# Nanobody design against 4a-hydroxytetrahydrobiopterin dehydratase

The target was 4a-hydroxytetrahydrobiopterin dehydratase from Pseudomonadota.

Target sequence: MADLPPEGWQLQQKPLMLTRRFNFPGYAQTRKFLDDLAVLSERDGCYPDLNFGKTHVSVTIAAAGAELSAAESDFAAAANQLAGKIE

Starting nanobody, numbered sequentially along the chain: QVQLQESGGGLVQAGGSLRLSCAASGRTSSVKIMGWFRQAPGKEREFVATVYVSINMRVYADFVKGRFTLSRDNAKNMVYLQMNSLKPEDTAVYYCGASTSKSIFTDIEAYPYWGQGTQVTVSS

Co-folded model of the target and the binder:
């Protein structure tokens, strides 16, 4: 078995993906997180699908290959760090 | 310098499907995001979905999750919105927008380029 998913992420097997919903106090924080994720995606070459409302962002990272890569797991962990810096 | 043309709108019964297309022409190499907004009668234009064209990252408003899918053909500068399980409340003019900036992609002000809009009407 590969590494456990980063804290707070759900590992789905069919199809293989990591998912997490991030909650924020308001729209300003939610928008900031969306912008920060776009920067992270461009930097790291990981391309999640995002679904958002006023106070949440749901992030889906689908495996590009037959297994989740270290890069995909690292992106999920980096997303956690970005969310933790937003008040 | 960027021209956008929507197509694919029309009248469809509830539960049906439509596929909207947006063709970009002109200085398309400078386009960073392309997306869809909609405006129902008596309402403000609202964000539906957008894609970062260089990295194919797709962002959806929560109300369309699971029903609408955004895709693109980068070689043809085309963006598509596949709309399934349409409801009467989806009735609106759908506008394609494009921007050369990656800033706040959900704001109308972030998009200097717009198409003319295509009408989608969902009847019961």
């Amino acid at each position: 078995m590969a590494d456990l998913p980063p804290e707070g992420w759900q590992l789905q097997q069919k199809p293989l993906m990591l998912t997490r919903r991030f909650n924020f106090p308001g729209y300003a924080q939610t928008r900031k997180f969306l912008d920060d994720l776009a920067v992270l995606s461009e930097r790291d070459g990981c391309y999640p699908d995002l679904n958002f409302g006023k106070t949440h962002v749901s992030v889906t990272i689908a495996a590009a290959g037959a297994e989740l890569s270290a890069a995909e797991s690292d992106f999920a962990a980096a997303a956690n760090q970005l969310a933790g810096k937003i008040e | 310098q960027v021209q956008l043309q929507e197509s694919g709108g029309g009248l469809v019964q509830a539960g049906g499907s439509l596929r909207l297309s947006c063709a970009a022409s002109g200085r398309t190499s400078s386009v960073k995001i392309m997306g869809w907004f909609r405006q129902a009668p008596g309402k403000e234009r609202e964000f539906v979905a957008t894609v970062y064209v260089s990295i194919n990252m797709r962002v959806y408003a929560d109300f369309v999750k699971g029903r609408f899918t955004l895709s693109r053909d980068n070689a043809k500068n085309m963006v598509y919105l596949q709309m399934n399980s349409l409801k009467p409340e989806d009735t609106a003019v759908y506008y394609c927008g494009a921007s050369t900036s990656k800033s706040i992609f959900t704001d109308i002000e972030a998009y200097p380029y717009w198409g003319q809009g295509t009408q989608v009407t969902v009847s019961s």

All structures and binding effects described here were computed, and none was measured.

## 1. I55L and S103D

The first variant replaced I55 in the nanobody's CDR2 with its isomer leucine and put an acid in place of S103 in CDR3. The starting design could not be placed reliably on the target, so neither original residue had known partners.

The pair was predicted to weaken binding. The variant's placement was also uncertain, leaving no contacts to explain the result.

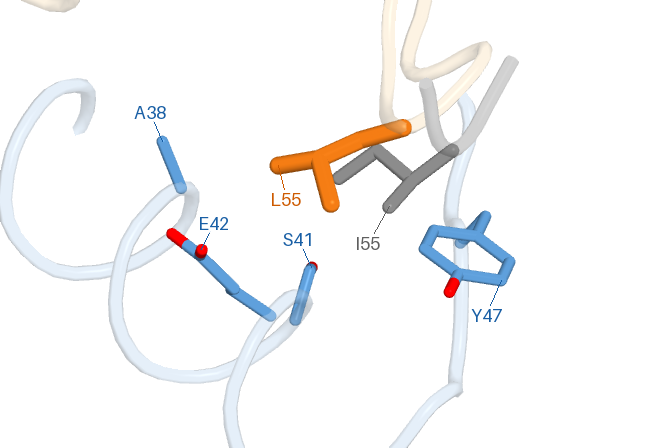
I55L near target A38, S41, E42 and Y47, with the old side chain in gray, the new one in orange and target residues in blue. Dashes in these pictures mark polar contacts in a single prediction; some don't hold up in repeat predictions, and the text doesn't count them.

## 2. R58T and I104P

Again from the starting design, CDR2 lost a positive charge at R58, and I104 in CDR3 became proline. Neither had established contacts.

Predicted binding weakened, and no dependable pose emerged. Proline restricts the backbone and might have distorted the loop, but its effect could not be separated from that of losing the arginine.

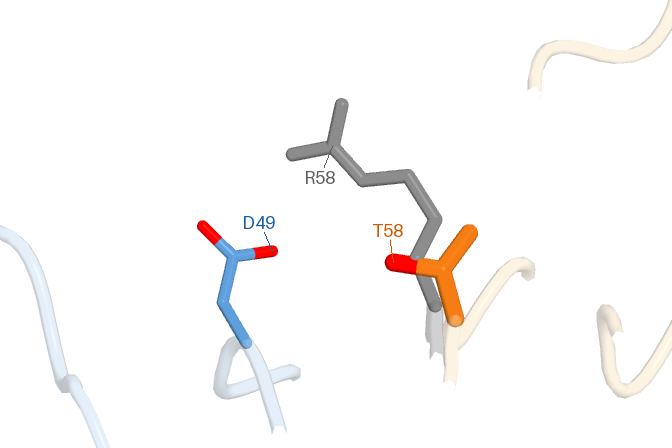
R58T beside target D49.

## 3. R58Q and D107G

This variant removed opposite charges from the starting nanobody, at R58 in CDR2 and D107 in CDR3, both still without known partners.

These mutations were predicted to weaken binding. With the complex still unresolved, the structure offered no reason, and the starting design was kept.

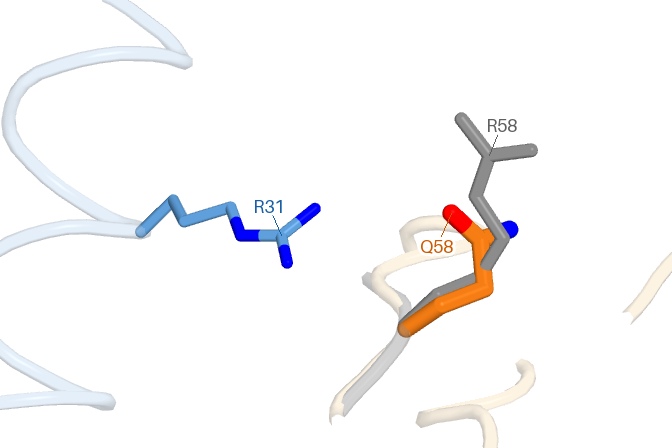
R58Q with target R31, the old binder laid onto the new pose.

## 4. I104L

In CDR3, I104, whose contacts were unknown, became leucine. This moved the side chain's branch one carbon away from the backbone.

The mutation was predicted to strengthen binding, and the variant became the best design so far. It adopted a credible pose in which L104 grazed R31 and D35 on a target helix. Such light contact hardly explained the gain, though leucine may have let CDR3 take a more suitable shape.

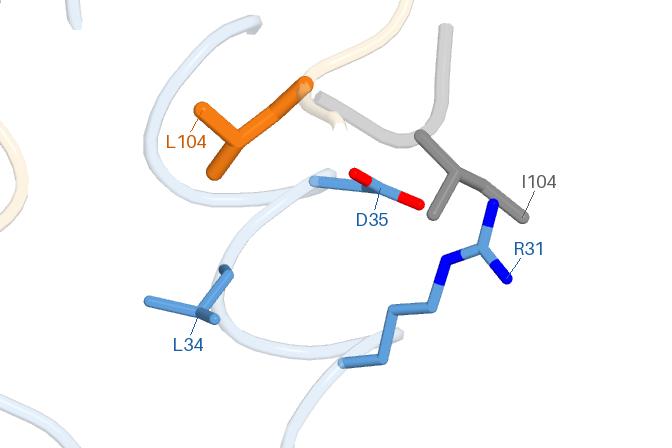
I104L near target R31, L34 and D35.

## 5. R58Y and L104D

In the best design so far, nanobody R58 formed a salt bridge with target D49 and a backbone-to-backbone hydrogen bond with L50, both on a strand. It became tyrosine, while L104, which brushed target R31 and D35, became aspartate.

Together they were predicted to weaken binding greatly, and the pose became uncertain. Tyrosine cannot supply the charge that paired with D49, and an acid at 104 might be repelled by target D35. Either could have been responsible.

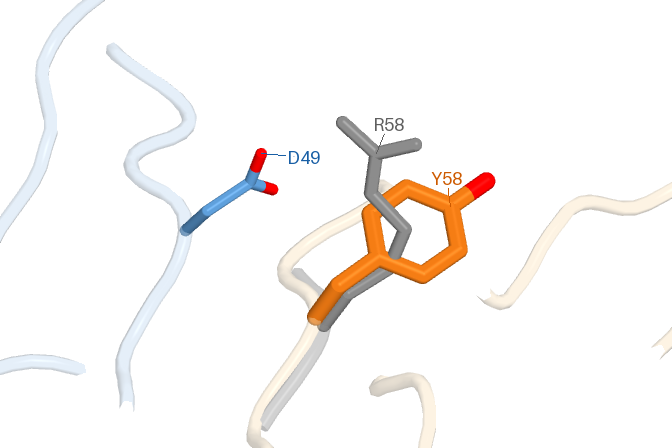
R58Y beside target D49.

## 6. L104Y

Nanobody L104, at the edge of target R31 and D35, was exchanged for a larger, aromatic tyrosine.

This single mutation was predicted to weaken binding, and the nanobody lost its defined placement. Since isoleucine had also fared worse than leucine, the position probably depended on side-chain shape as well as hydrophobicity.

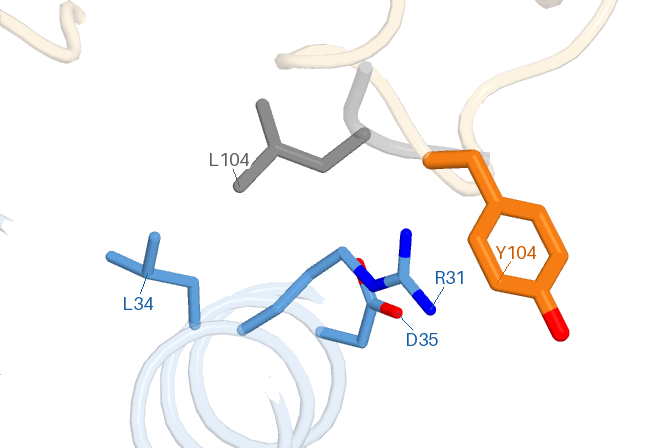
L104Y near target R31, L34 and D35.

## 7. L104W and F105Y

Two neighboring CDR3 residues grew: L104 to tryptophan and F105 to tyrosine. Both had lightly touched target R31, and L104 also reached D35.

Weaker binding was predicted, again without a trustworthy pose. This fitted the idea that rings were poorly accommodated at 104, although the added hydroxyl at 105 might have contributed. L104 and F105 stayed.

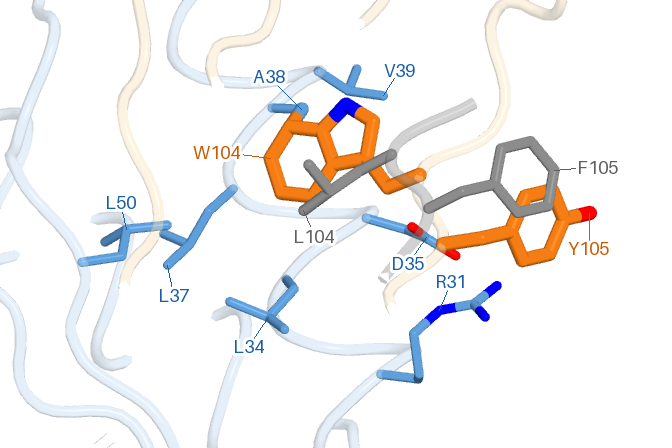
L104W and F105Y with target R31, L34, D35, L37, A38, V39 and L50.

## 8. I55V and M57F

In CDR2, I55 rested against target E42 and Y47, while M57 lay against A38, P48 and L50. The first was shortened to valine and the second became phenylalanine.

The combination was predicted to strengthen binding and became the best design so far. V55 kept only the Y47 contact, and nanobody Y52 now met target E42. F57 retained methionine's partners and added S41. A rigid ring plausibly filled the largely nonpolar space between the target's helix and strand better, but neither mutation was tested alone.

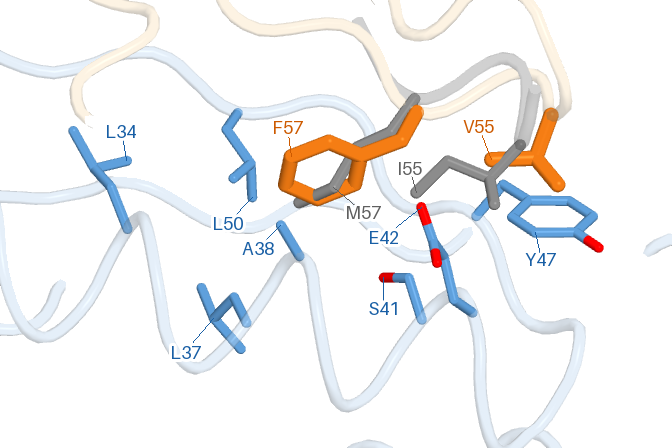
I55V and M57F with target L34, L37, A38, S41, E42, Y47 and L50.

## 9. A110E

A110 in CDR3, which had no persistent contact with the target, became glutamate.

Predicted binding was essentially unchanged. E110 found no steady partner either, probably leaving its charge in solvent, and the mutation was not kept.

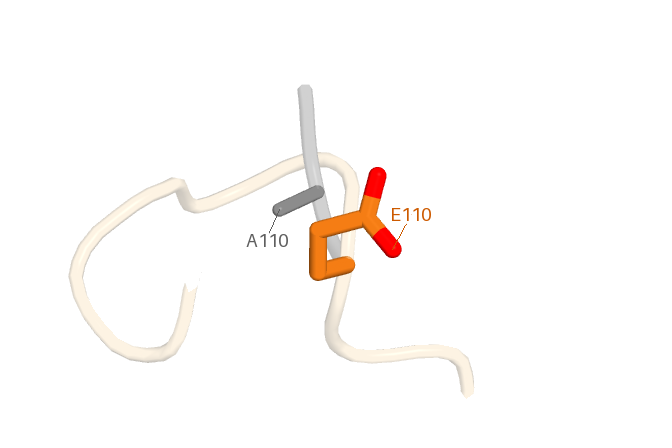
A110E, with no target residue close enough to be drawn.

## 10. V55R and F57M

Nanobody V55, which leaned on target Y47, became arginine. F57, seated against target A38, S41, P48 and L50, reverted to methionine.

The variant was predicted to weaken binding. R55 formed a salt bridge with target E42 and both touched and hydrogen-bonded to Y47, while M57 reached only Y47 and L50. The new polar contacts may have been too exposed to make up for the lost ring or the extra bulk at 55.

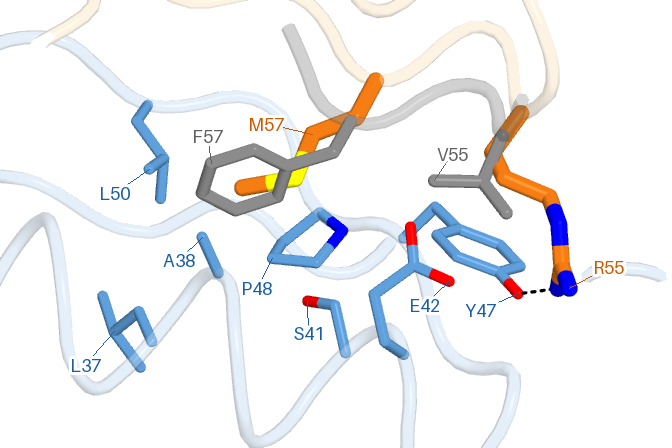
V55R and F57M with target L37, A38, S41, E42, Y47, P48 and L50.

## 11. K102H and D107Q

CDR3 held salt bridges to the target's helical face, K102 with target E42 and D107 with target R31. These nanobody residues became histidine and glutamine.

A large weakening of binding was predicted, and the pose was no longer reliable. Histidine is shorter than lysine and mostly neutral, and glutamine is uncharged, so both bridges were presumably lost. Their separate importance could not be read from this variant.

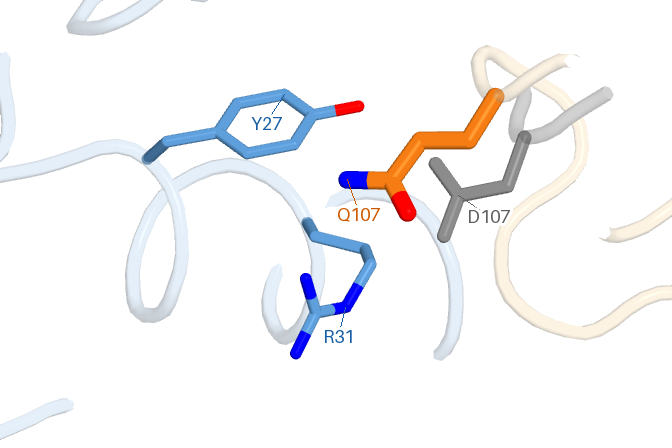
D107Q near target Y27 and R31.

## 12. K102H and F105K

Nanobody K102, the partner of target E42, again became histidine. This time it was paired with lysine in place of F105, which skimmed target L34, D35 and A38.

These mutations were predicted to weaken binding sharply, and no convincing pose remained. The shared K102H cast suspicion on the loss of the E42 bridge, though a charge near the nonpolar L34 and A38 could also have been costly.

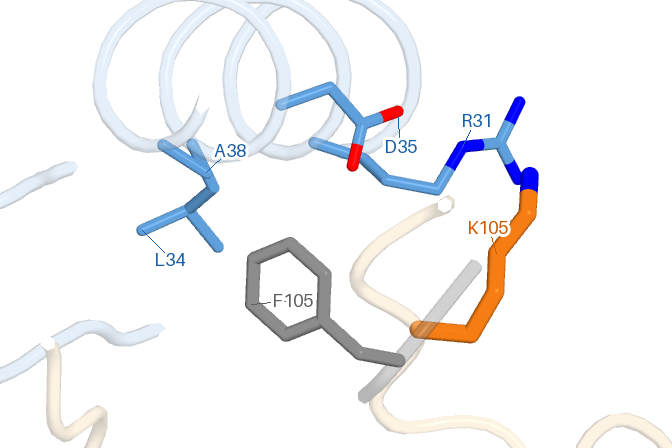
F105K with target R31, L34, D35 and A38, the variant laid onto the earlier design's pose.

## 13. D107I

Nanobody D107, salt-bridged to target R31, was replaced by hydrophobic isoleucine.

This was predicted to strengthen binding, giving a new best design so far. I107 lay against R31, whose long side chain offers nonpolar surface as well as charge. The aspartate's bridge was evidently dispensable, which pointed further toward K102H as the problem in variant 11, although glutamine at 107 was never tested alone.

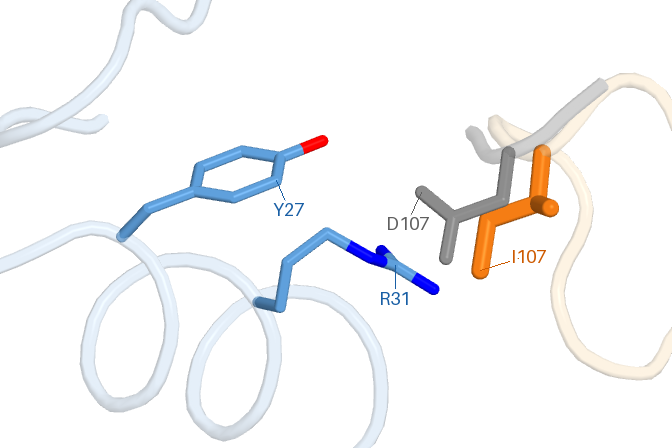
D107I near target Y27 and R31.

## 14. V55F

The small CDR2 residue V55, touching target Y47, was enlarged to phenylalanine.

Binding was predicted to weaken greatly. F55 spread across target A38, S41, E42 and Y47, and nanobody F57 picked up a contact with S41. However, nanobody Y52 lost target E42, and framework Y60 lost target N51. The ring probably displaced its neighbors, so wider contact at one position came at the expense of the overall fit.

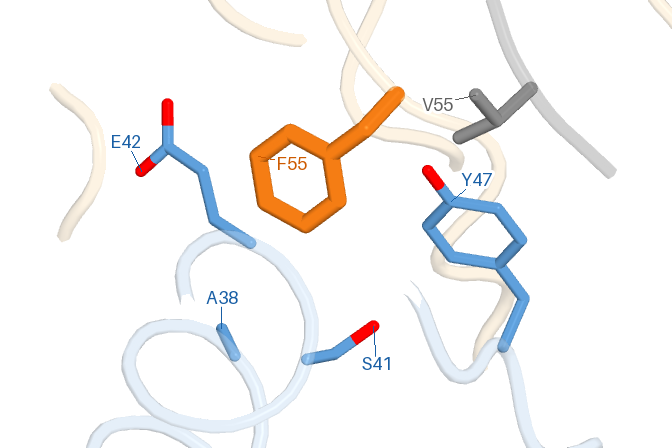
V55F near target A38, S41, E42 and Y47.

## 15. T106I and I107E

In CDR3, T106 hydrogen-bonded to target R31 and touched F52, while I107 rested on R31. They became isoleucine and glutamate, respectively.

The pair was predicted to strengthen binding and was carried forward as the best design so far. I106 gave up the hydrogen bond but nestled against target Y27, R31 and F52, and E107 restored a salt bridge to R31. In the framework, A61 gained a backbone hydrogen bond to target N51 as Y60 lost contact with it. Covering the aromatic patch while pairing the arginine's charge probably helped, though the two contributions were not separated.

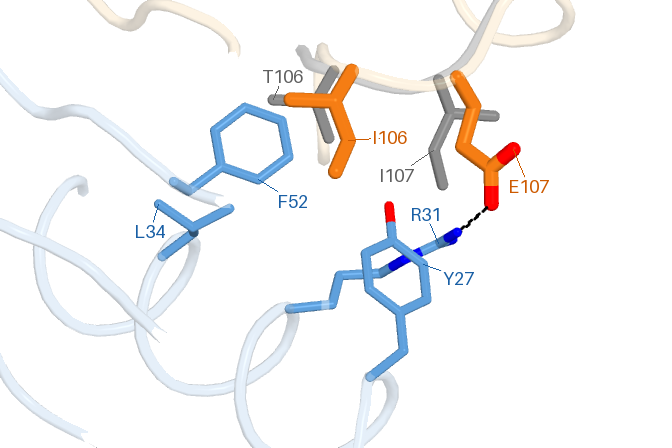
T106I and I107E with target Y27, R31, L34 and F52.

## 16. Y52L and V55I

Within CDR2, Y52 lay against target E42 and V55 against target Y47. The tyrosine became leucine, and the valine returned to isoleucine.

This variant was predicted to weaken binding. L52 merely grazed target A38, while I55 reached both E42 and Y47. Nanobody F57 traded target Y47 for L37, E107 gained contact with target Y27, and A61 lost its hydrogen bond to target N51. A smaller residue at 52 and a larger one at 55 may have shifted CDR2 into a poorer fit.

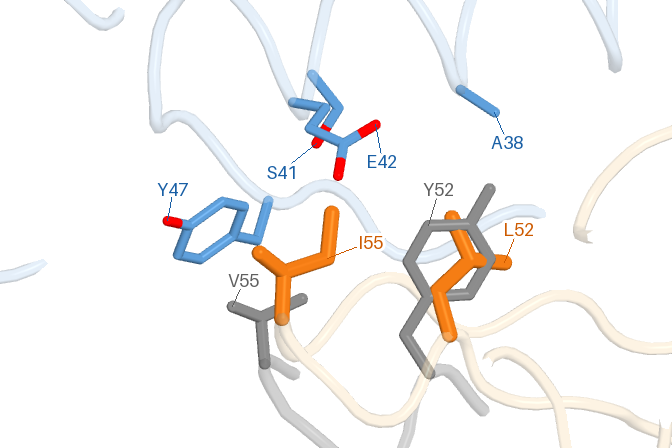
Y52L and V55I with target A38, S41, E42 and Y47.

## 17. V55R and F57L

Nanobody V55, beside target Y47, became arginine. F57, in contact with target A38, S41, Y47, P48 and L50, became leucine.

The prediction was for much weaker binding. L57 kept those partners except Y47. R55 touched Y47 and formed a salt bridge with E42, while nanobody K102 lost its own, suggesting competition for the same acid.

Framework D62 lost its packing against target F52 and G53 but hydrogen-bonded to H56, and nanobody L104 gained a backbone hydrogen bond to target R31 and contact with L34. These gains apparently did not compensate.

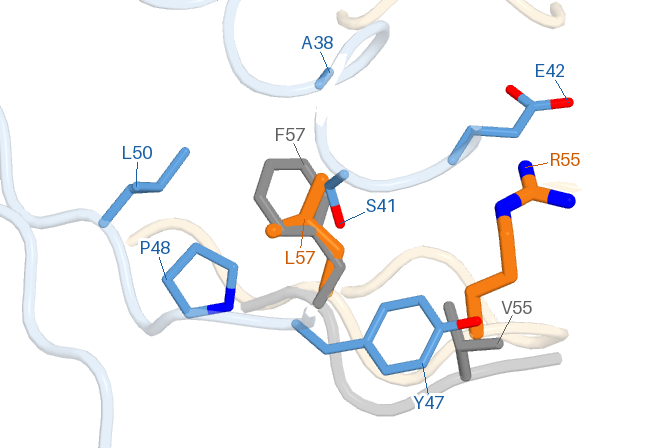
V55R and F57L with target A38, S41, E42, Y47, P48 and L50.

## 18. V55R and I106V

Arginine again replaced nanobody V55 next to target Y47, now with F57 intact. In CDR3, I106, which touched target Y27, R31 and F52, was trimmed to valine.

The mutations were predicted to weaken binding. R55 contacted Y47 without forming a salt bridge, and V106 no longer reached Y27. Both an unpaired charge and reduced hydrophobic cover were plausible causes.

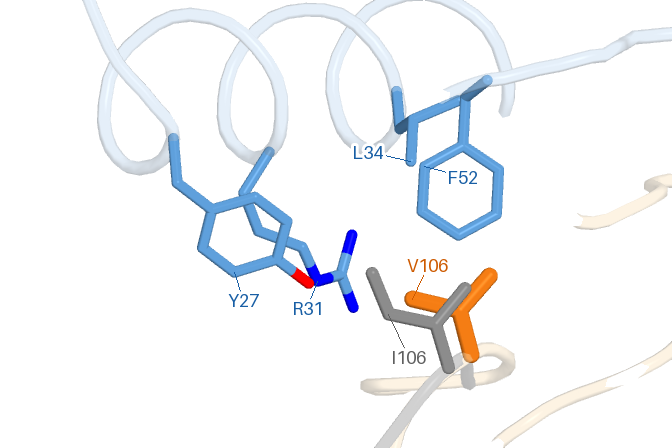
I106V near target Y27, R31, L34 and F52.

## 19. A110E

Glutamate was tried at 110 in the newer CDR3 background, where A110 still had no lasting target contact.

No appreciable change in binding was predicted. E110 likewise stayed clear of the target, which probably explained its lack of effect, and alanine was retained.

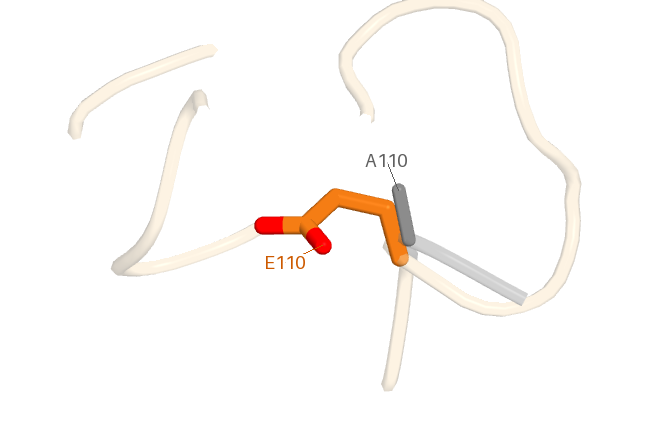
A110E, with no target residue near enough to appear.

## The best design

Variant 15 was the best overall, carrying I55V, M57F, I104L, T106I and D107E relative to the start. It was predicted to bind far more strongly than the starting nanobody, with a confidently modelled interface.

Final sequence: QVQLQESGGGLVQAGGSLRLSCAASGRTSSVKIMGWFRQAPGKEREFVATVYVSVNFRVYADFVKGRFTLSRDNAKNMVYLQMNSLKPEDTAVYYCGASTSKSLFIEIEAYPYWGQGTQVTVSS

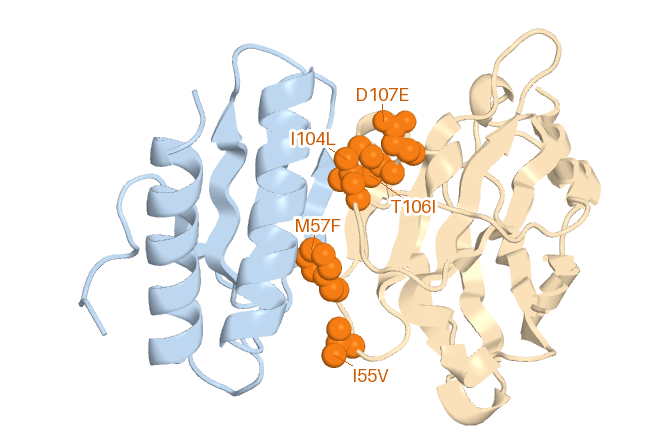
The final complex, with the target in pale blue, the nanobody in pale orange and side chains that differ from the start as orange spheres.

## What the target wants from a binder

The predictions favored a binder that paired with the target's strand while covering the adjacent helical face. Nanobody R58, Y60 and D62 made backbone hydrogen bonds along target L50 and F52, supported by A61 at target N51 and by nanobody F47 and V59 against target F52. Arginine at 58 also matched target D49.

In CDR2, the favored combination was phenylalanine at 57 between helix and strand, a small valine at 55 against target Y47, and tyrosine at 52 against target E42. In CDR3, it was lysine at 102 for target E42, leucine at 104, phenylalanine at 105 against target A38, and isoleucine at 106 against target Y27, R31 and F52. Position 107 could meet target R31 through either hydrophobic contact or a salt bridge, while alanine and glutamate were interchangeable at 110.

The clearest things to avoid were phenylalanine at 55 and tyrosine at 104, each predicted to weaken binding on its own. Every variant that placed arginine at 55 or removed R58 or K102 was also disfavored, although each carried a second mutation.